The target is a YgiT-type zinc finger domain protein from the Terrabacteria group, possibly a single domain of a longer chain. Its site is made mostly of strands and their adjoining loops, with a helix at one edge. The binder is a nanobody, numbered sequentially along its chain rather than by an antibody scheme.

Target: MFRCQKCKKWLKNITTETDVVYDGTIYHATNVPAKICPECGKITIYEIIQERIVQYATQRNVKNIDYAECENEEASASQLIL

Starting binder: QVQLVESGGGLVQPGGSLRLSCAASGFTIRMATVGWYRQAPGKQRELVARFHTLLPPTYADSVKGRFTISGDNAKNTVYLQMNSLKPEDTAVYYCNAEKHDPFSDDDSESYWGQGTQVTVSS

The predicted pose of the binder on its target:
């Protein structure tokens, strides 16, 4: 989605930090990709990103992650599998 | 359980300064747009300044250069520094927060404080 549903303004790409609750556990993530409406300030984190936060944290057995670093680690691991 | 508590209003002479505070509880200001509005007797409430952690602040033309809005995420508080005050700034000042859930498409919820009186008079 490229426009705010309420304001009809073009959304901007940002990074933010957030908590996600999954199965009673609170996970904290930094450098999370998100969209912001420049008019109303609504921040949206897409469902696939929410799911990846939990996946990255549980795979690493931690409650705090840097999302961008997790993405880089996953990309590097994939490149080694030629 | 969302609360906004304003403070810092009072009586001040023209040219003076005041700093208003809006302390928030029940949500984090990182996930909200927080604004100061004012309403003088017989007038409609008007936006004075708007703060968001990730966006540039905005100001009404009548206060640009004199008022500064800022936030302190650690204290969960938004401030309005009012300098060079004029009699025309006399009003009740209200804090407003539009709280958003980043994981939902639902409309934002809007919350208001009780207001704090600012009077600029000789």
């Amino acid at each position: 989605m490229f426009r705010c549903q309420k304001c009809k303004k073009w959304l901007k790409n940002i990074t933010t930090e957030t908590d996600v609750v999954y199965d009673g556990t609170i996970y904290h993530a930094t450098n999370v990709p998100a969209k912001i409406c420049p008019e109303c300030g609504k921040i949206t984190i897409y469902e696939i990103i929410q799911e990846r936060i939990v996946q990255y944290a549980t795979q690493r057995n931690v409650k705090n992650i840097d999302y961008a670093e997790c993405e880089n680690e996953e990309a590097s691991a994939s490149q080694l599998i030629l | 359980q969302v609360q906004l508590v304003e403070s810092g209003g009072g009586l001040v002479q023209p040219g003076g300064s005041l700093r208003l505070s809006c302390a928030a509880s029940g949500f984090t200001i990182r996930m909200a747009t927080v604004g100061w509005y004012r309403q003088a007797p017989g007038k409609q409430r008007e936006l004075v300044a708007r703060f968001h952690t990730l966006l540039p602040p905005t100001y009404a033309d009548s206060v640009k250069g004199r008022f500064t809005i800022s936030g302190d995420n650690a204290k969960n508080t938004v401030y309005l520094q009012m300098n060079s005050l004029k009699p025309e700034d006399t009003a009740v000042y209200y804090c407003n927060a539009e709280k958003h859930d980043p994981f939902s498409d639902d409309d934002s919820e809007s919350y208001w404080g009780q207001g704090t009186q600012v009077t600029v008079s000789s």

Every structure and outcome here comes from prediction, not experiment. Each mutant is made from, and compared with, the best design so far, called the incumbent.

## Mutant 1: H52L

Binder His52, in CDR2, hydrogen-bonds to the backbone of target Gly41 and rests against Gly41 and Ile43. H52L is classed as affinity-reducing in the prediction. No reliable binding arrangement emerges. Leucine has no polar side-chain atoms, so losing the hydrogen bond is a plausible cause.

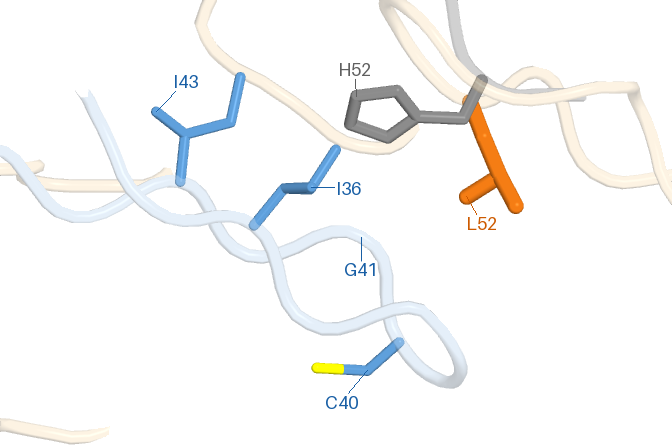
H52L near target Gly41 and Ile43, with the old side chain gray, the new one orange and target residues blue. Dashes in these pictures mark polar contacts in a single prediction; only those that persist from model to model count as bonds in the text.

## Mutant 2: P102I

Binder Pro102, in CDR3, lies against target Ile43 and Ile45 and shares a backbone-to-backbone hydrogen bond with Ile45. If the binder takes on P102I, its engagement will likely be impaired. The mutant cannot be placed with confidence. Isoleucine is also nonpolar, but lacks the ring that probably holds this backbone in position.

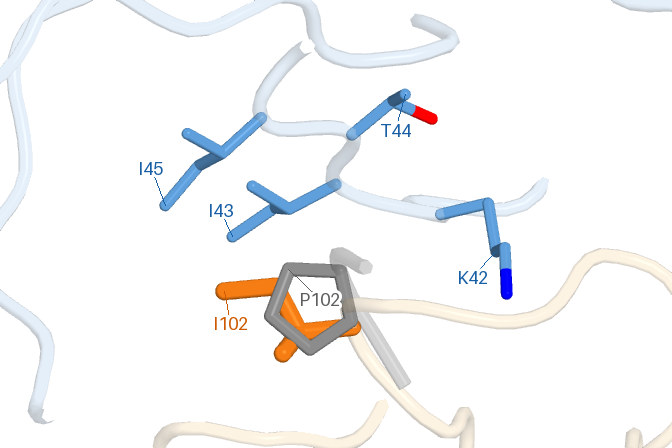
P102I beside target Ile43, Thr44 and Ile45.

## Mutant 3: H100Y

Binder His100, in CDR3, touches target Gly41 and Lys42. H100Y appears beneficial to predicted binding, and the mutant becomes the incumbent. Tyr100 touches the same two residues. Its ring may fit them better, but the contacts alone do not explain the gain.

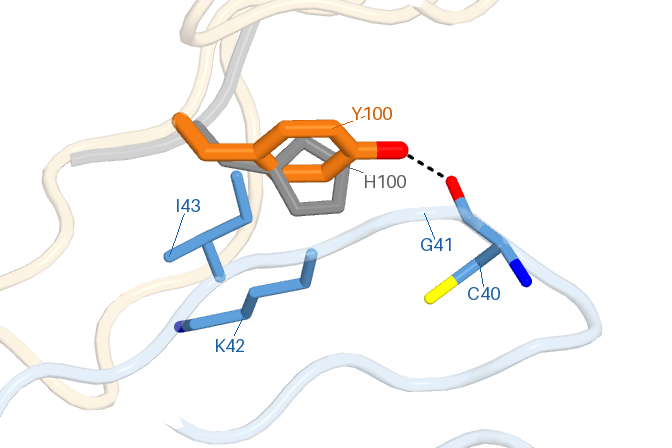
H100Y beside target Gly41 and Lys42.

## Mutant 4: Y100N

The binder is altered by Y100N, replacing the ring that lies on target Gly41 and Lys42. Its predicted grip stays about the same, so Tyr100 remains. Asn100 still touches Lys42 and hydrogen-bonds to the Ile43 backbone. Binder Leu54 gains contact with target Ile36, while binder His52 loses its Gly41 bond and Ile43 contact, and binder Ser104 its bond to Lys42. Gains and losses seem to balance, so an aromatic ring is apparently not essential here.

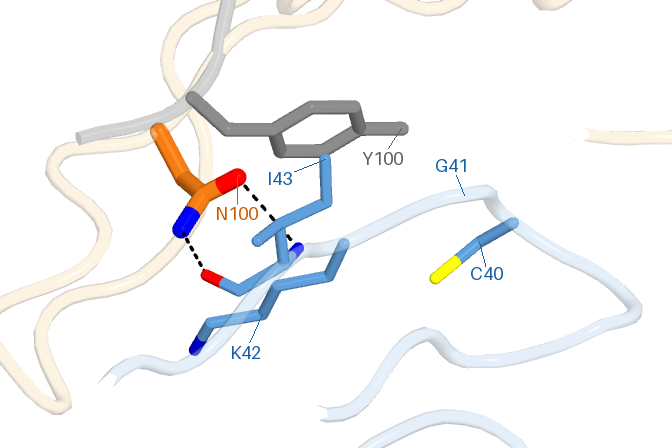
Y100N beside target Gly41, Lys42 and Ile43.

## Mutant 5: T28S

Binder Thr28, in CDR1, has no lasting contact with the target. The prediction classes T28S as affinity-neutral, and the incumbent stands. Ser28 makes no steady contact either, and binder Phe103 loses touch with target Thr18 at no evident cost. A methyl group away from the interface probably matters little.

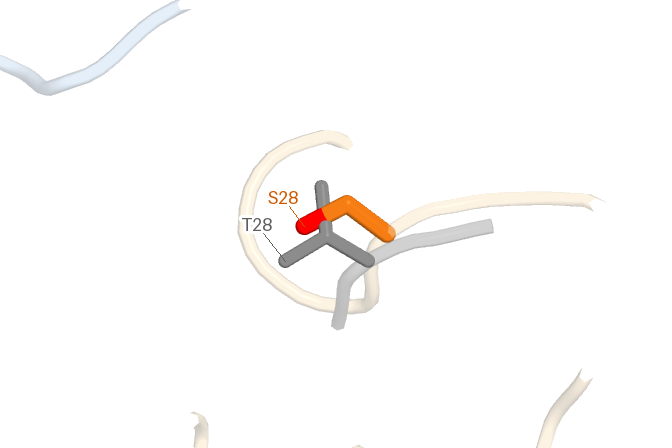
T28S, with no target residue near enough to draw.

## Mutant 6: R50G

Binder Arg50, in CDR2, only grazes target Glu39. With R50G, engagement will likely be impaired. The modelled placement becomes uncertain, which so faint a contact hardly explains. Arginine may attract the glutamate at a distance, or glycine may destabilize the strand supporting CDR2.

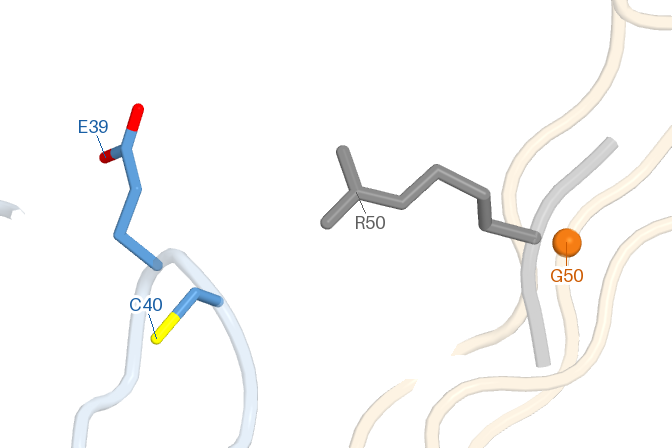
R50G near target Glu39 and Cys40.

## Mutant 7: M31S

Binder Met31, in CDR1, leans on target Ile43. M31S appears detrimental to predicted binding. Ser31 holds no steady contact, presumably because it is too short and polar to cover the isoleucine.

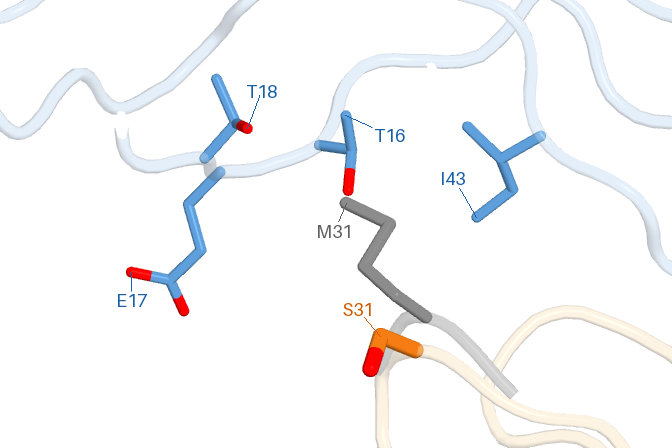
M31S near target Thr16, Thr18 and Ile43.

## Mutant 8: F103E

The binder is altered by F103E in CDR3, where phenylalanine has lain among target Thr18, Val20, Ile45 and Gln50. Its predicted grip is greatly loosened, and no dependable complex emerges. The likely reason is that a broad ring suits this largely nonpolar patch, whereas a carboxylate is costly to remove from water.

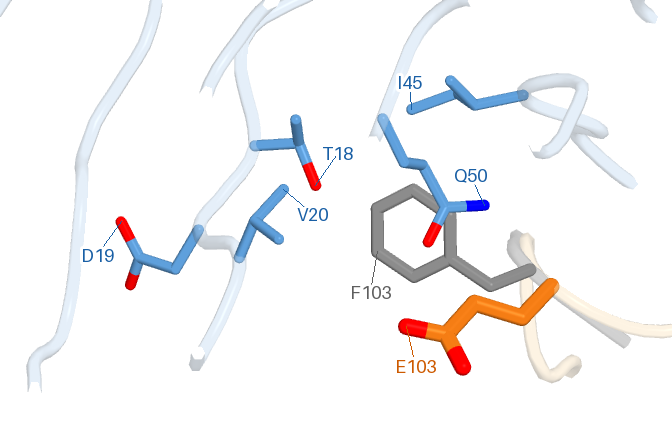
F103E among target Thr18, Val20, Ile45 and Gln50.

## Mutant 9: D106S

Binder Asp106, in CDR3, hydrogen-bonds through its backbone to target Lys42. D106S is classed as affinity-neutral in the prediction and is not carried forward. Ser106 makes the same bond, suggesting that the backbone does the work and the negative charge is dispensable.

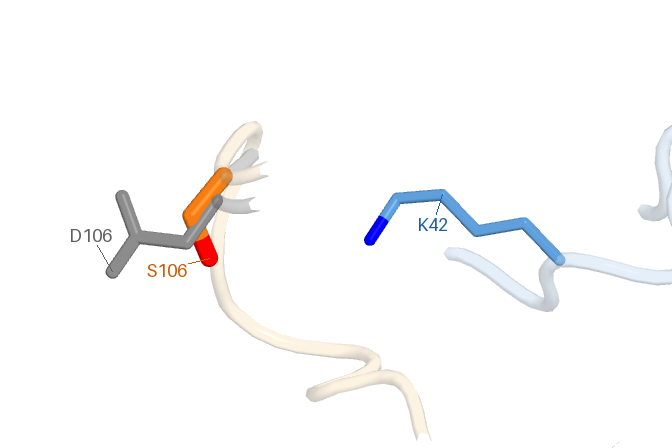
D106S near target Lys42.

## Mutant 10: M31F

The binder's Met31 again starts in contact with target Ile43. If the binder takes on M31F, its engagement will likely be enhanced, and this mutant becomes the incumbent. Phe31 reaches both Thr18 and Ile43, probably covering more nonpolar surface. Neighbors shift too: binder Leu54 meets target Ile36, binder Leu55 meets Gly41, and binder Tyr100 bonds to the Ile43 backbone. Binder His52 loses its hold on Gly41 and Ile43, so its hydrogen bond is not indispensable in every setting.

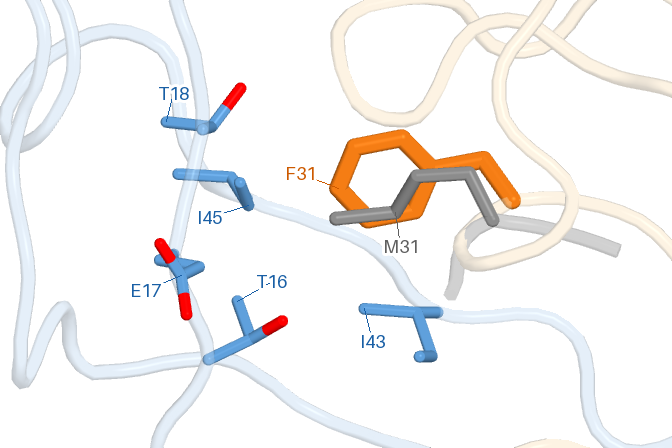
M31F beside target Thr18 and Ile43.

## Mutant 11: R30K

Binder Arg30, in CDR1, lies along target Glu17 and forms a salt bridge with it. R30K appears strongly detrimental to predicted binding. Lys30 keeps the salt bridge but not the close packing. Binder Phe31 moves from target Thr18 and Ile43 to Glu17, and binder Leu55 leaves Gly41. New hydrogen bonds from binder Arg50 and His52 to the backbones of target Glu39 and Gly41 do not compensate. Charge alone seems insufficient: arginine's flat guanidinium group may help seat the whole loop.

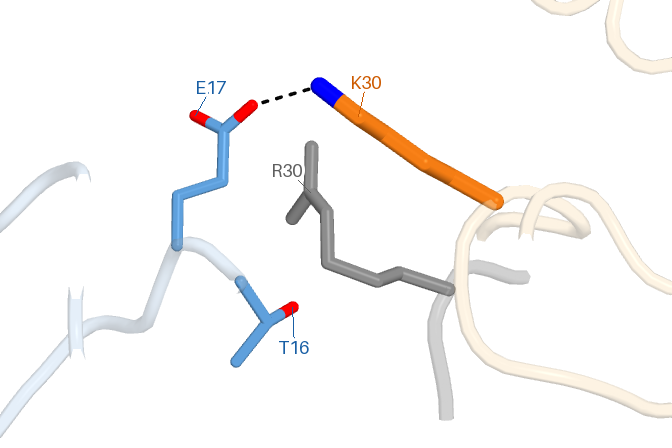
R30K beside target Thr16 and Glu17.

## Mutant 12: L55Y

The binder is altered by L55Y in CDR2, where leucine nestles against target Ile36, Pro38 and Gly41. Its grip is predicted to be much looser. The complex is too uncertain to read contacts from, but a long, rigid tyrosine may not fit against this turn.

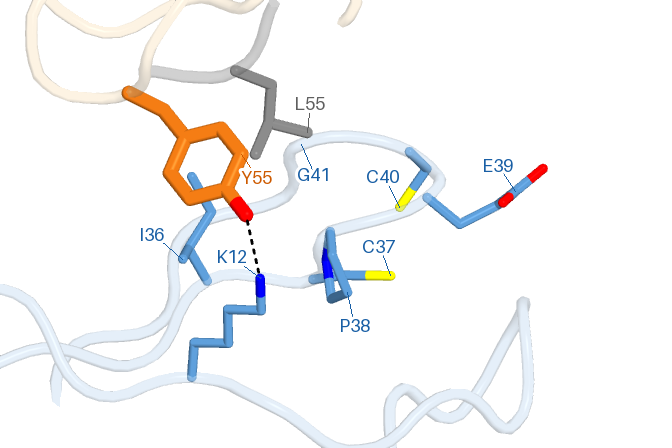
L55Y near target Ile36, Pro38 and Gly41.

## Mutant 13: P102G

Binder Pro102 now touches target Ile45 and retains their backbone hydrogen bond. The prediction classes P102G as strongly affinity-reducing, with no trustworthy placement. Glycine removes nonpolar surface and frees the backbone. Together with P102I, this suggests that proline's shape and rigidity both count.

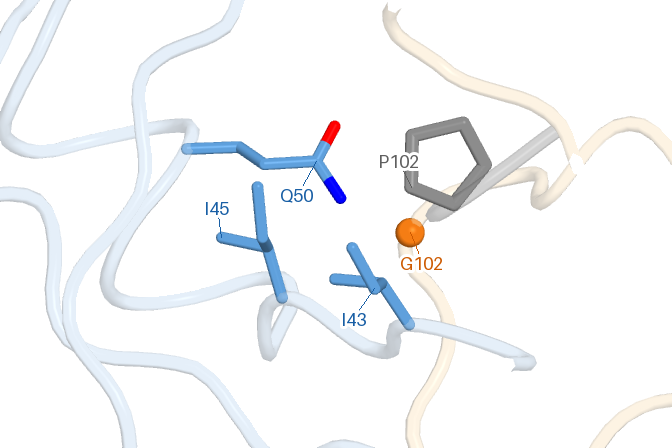
P102G near target Ile43, Ile45 and Gln50.

## Mutant 14: F31Y

Binder Phe31 covers target Thr18 and Ile43. With F31Y, engagement will likely be severely impaired. The binder no longer settles convincingly on the target. Only a hydroxyl is added, so it may clash or be buried without a partner. Taken with serine and methionine, this points to a position favoring bulk without a polar tip.

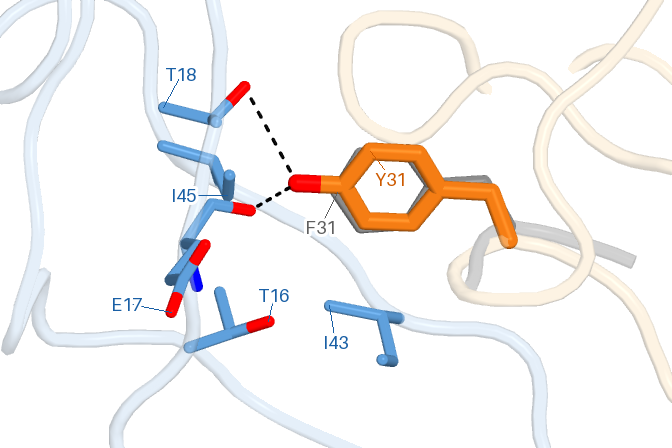
F31Y near target Thr16, Thr18 and Ile43.

## Mutant 15: F103I

Binder Phe103 now contacts target Val20, Ile45 and Gln50. F103I appears highly detrimental to predicted binding. Ile103 keeps Ile45 and Gln50 and adds a bond from its backbone to Gln50, but misses Val20. Binder His52 and Tyr100 regain contact with target Gly41, while binder Arg30, Phe31 and Leu54 lose packing against target Glu17, Thr18 and Ile36, respectively. Being nonpolar is apparently not enough, and the ring's reach seems to matter.

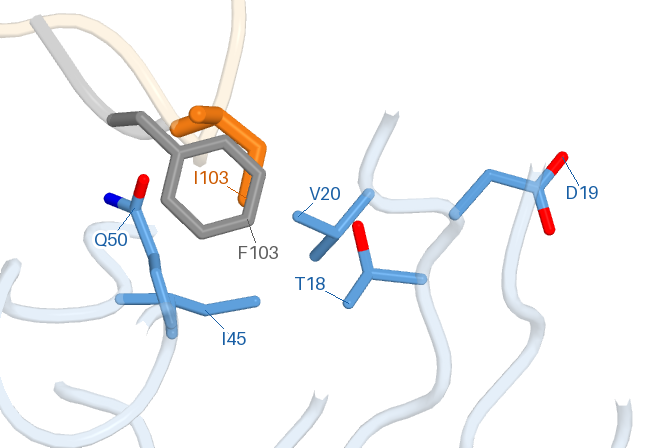
F103I near target Val20, Ile45 and Gln50.

## Mutant 16: L54Y

The binder is altered by L54Y in CDR2, where leucine touches target Ile14 and Ile36. Its predicted grip is tightened, and the mutant becomes the incumbent. Tyr54 gives up Ile36 but spans Ile14, Thr16 and Ile43, and hydrogen-bonds to Thr16. Binder His52 recovers its bond and packing with target Gly41, which binder Tyr100 also touches again and binder Leu55 leaves. Tyrosine probably suits this spot because it finds both nonpolar surface and a polar partner.

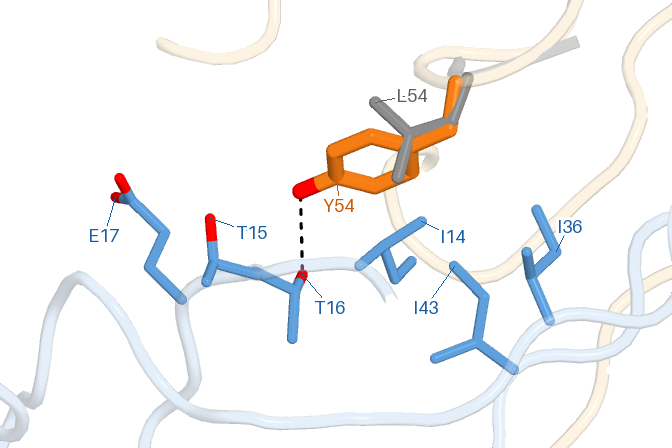
L54Y beside target Ile14, Thr16 and Ile43.

## What the target wants

The best design carries M31F/L54Y/H100Y. It is predicted to bind far better than the start, and its interface is modelled with confidence.

Final binder: QVQLVESGGGLVQPGGSLRLSCAASGFTIRFATVGWYRQAPGKQRELVARFHTYLPPTYADSVKGRFTISGDNAKNTVYLQMNSLKPEDTAVYYCNAEKYDPFSDDDSESYWGQGTQVTVSS

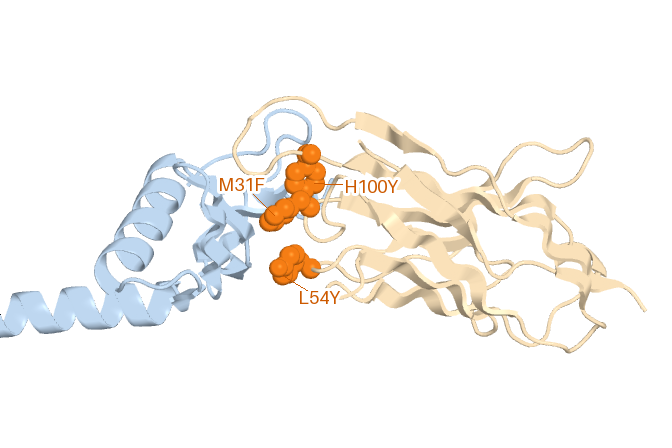
The whole final complex, with the target pale blue, the binder pale orange and the side chains changed from the start as orange spheres.

The predictions favor covering the target's nonpolar strand surfaces with well-fitted rings. Binder Phe31 covers target Thr16, Thr18 and Ile43, binder Tyr54 adds packing and a hydrogen bond at Thr16, and binder Phe103 spans target Val20, Ile45 and Gln50. Around these, they favor arginine at binder position 30 for target Glu17, compact leucine at 55 for Ile36 and Pro38, and proline at 102 for Ile45.

The target backbone at Gly41 and Ile43 offers hydrogen bonds, taken up by binder His52 and Tyr100, although asparagine did about as well at 100 when tried. Binder Arg50 is worth keeping despite its faint contact, while positions 28 and 106 tolerate serine.

The predictions disfavor serine or tyrosine at binder position 31, glutamate or isoleucine at 103, isoleucine or glycine at 102, leucine at 52, glycine at 50, tyrosine at 55 and lysine at 30. Against this target, matching a side chain's charge or hydrophobicity is often not enough, and its shape appears to matter as much.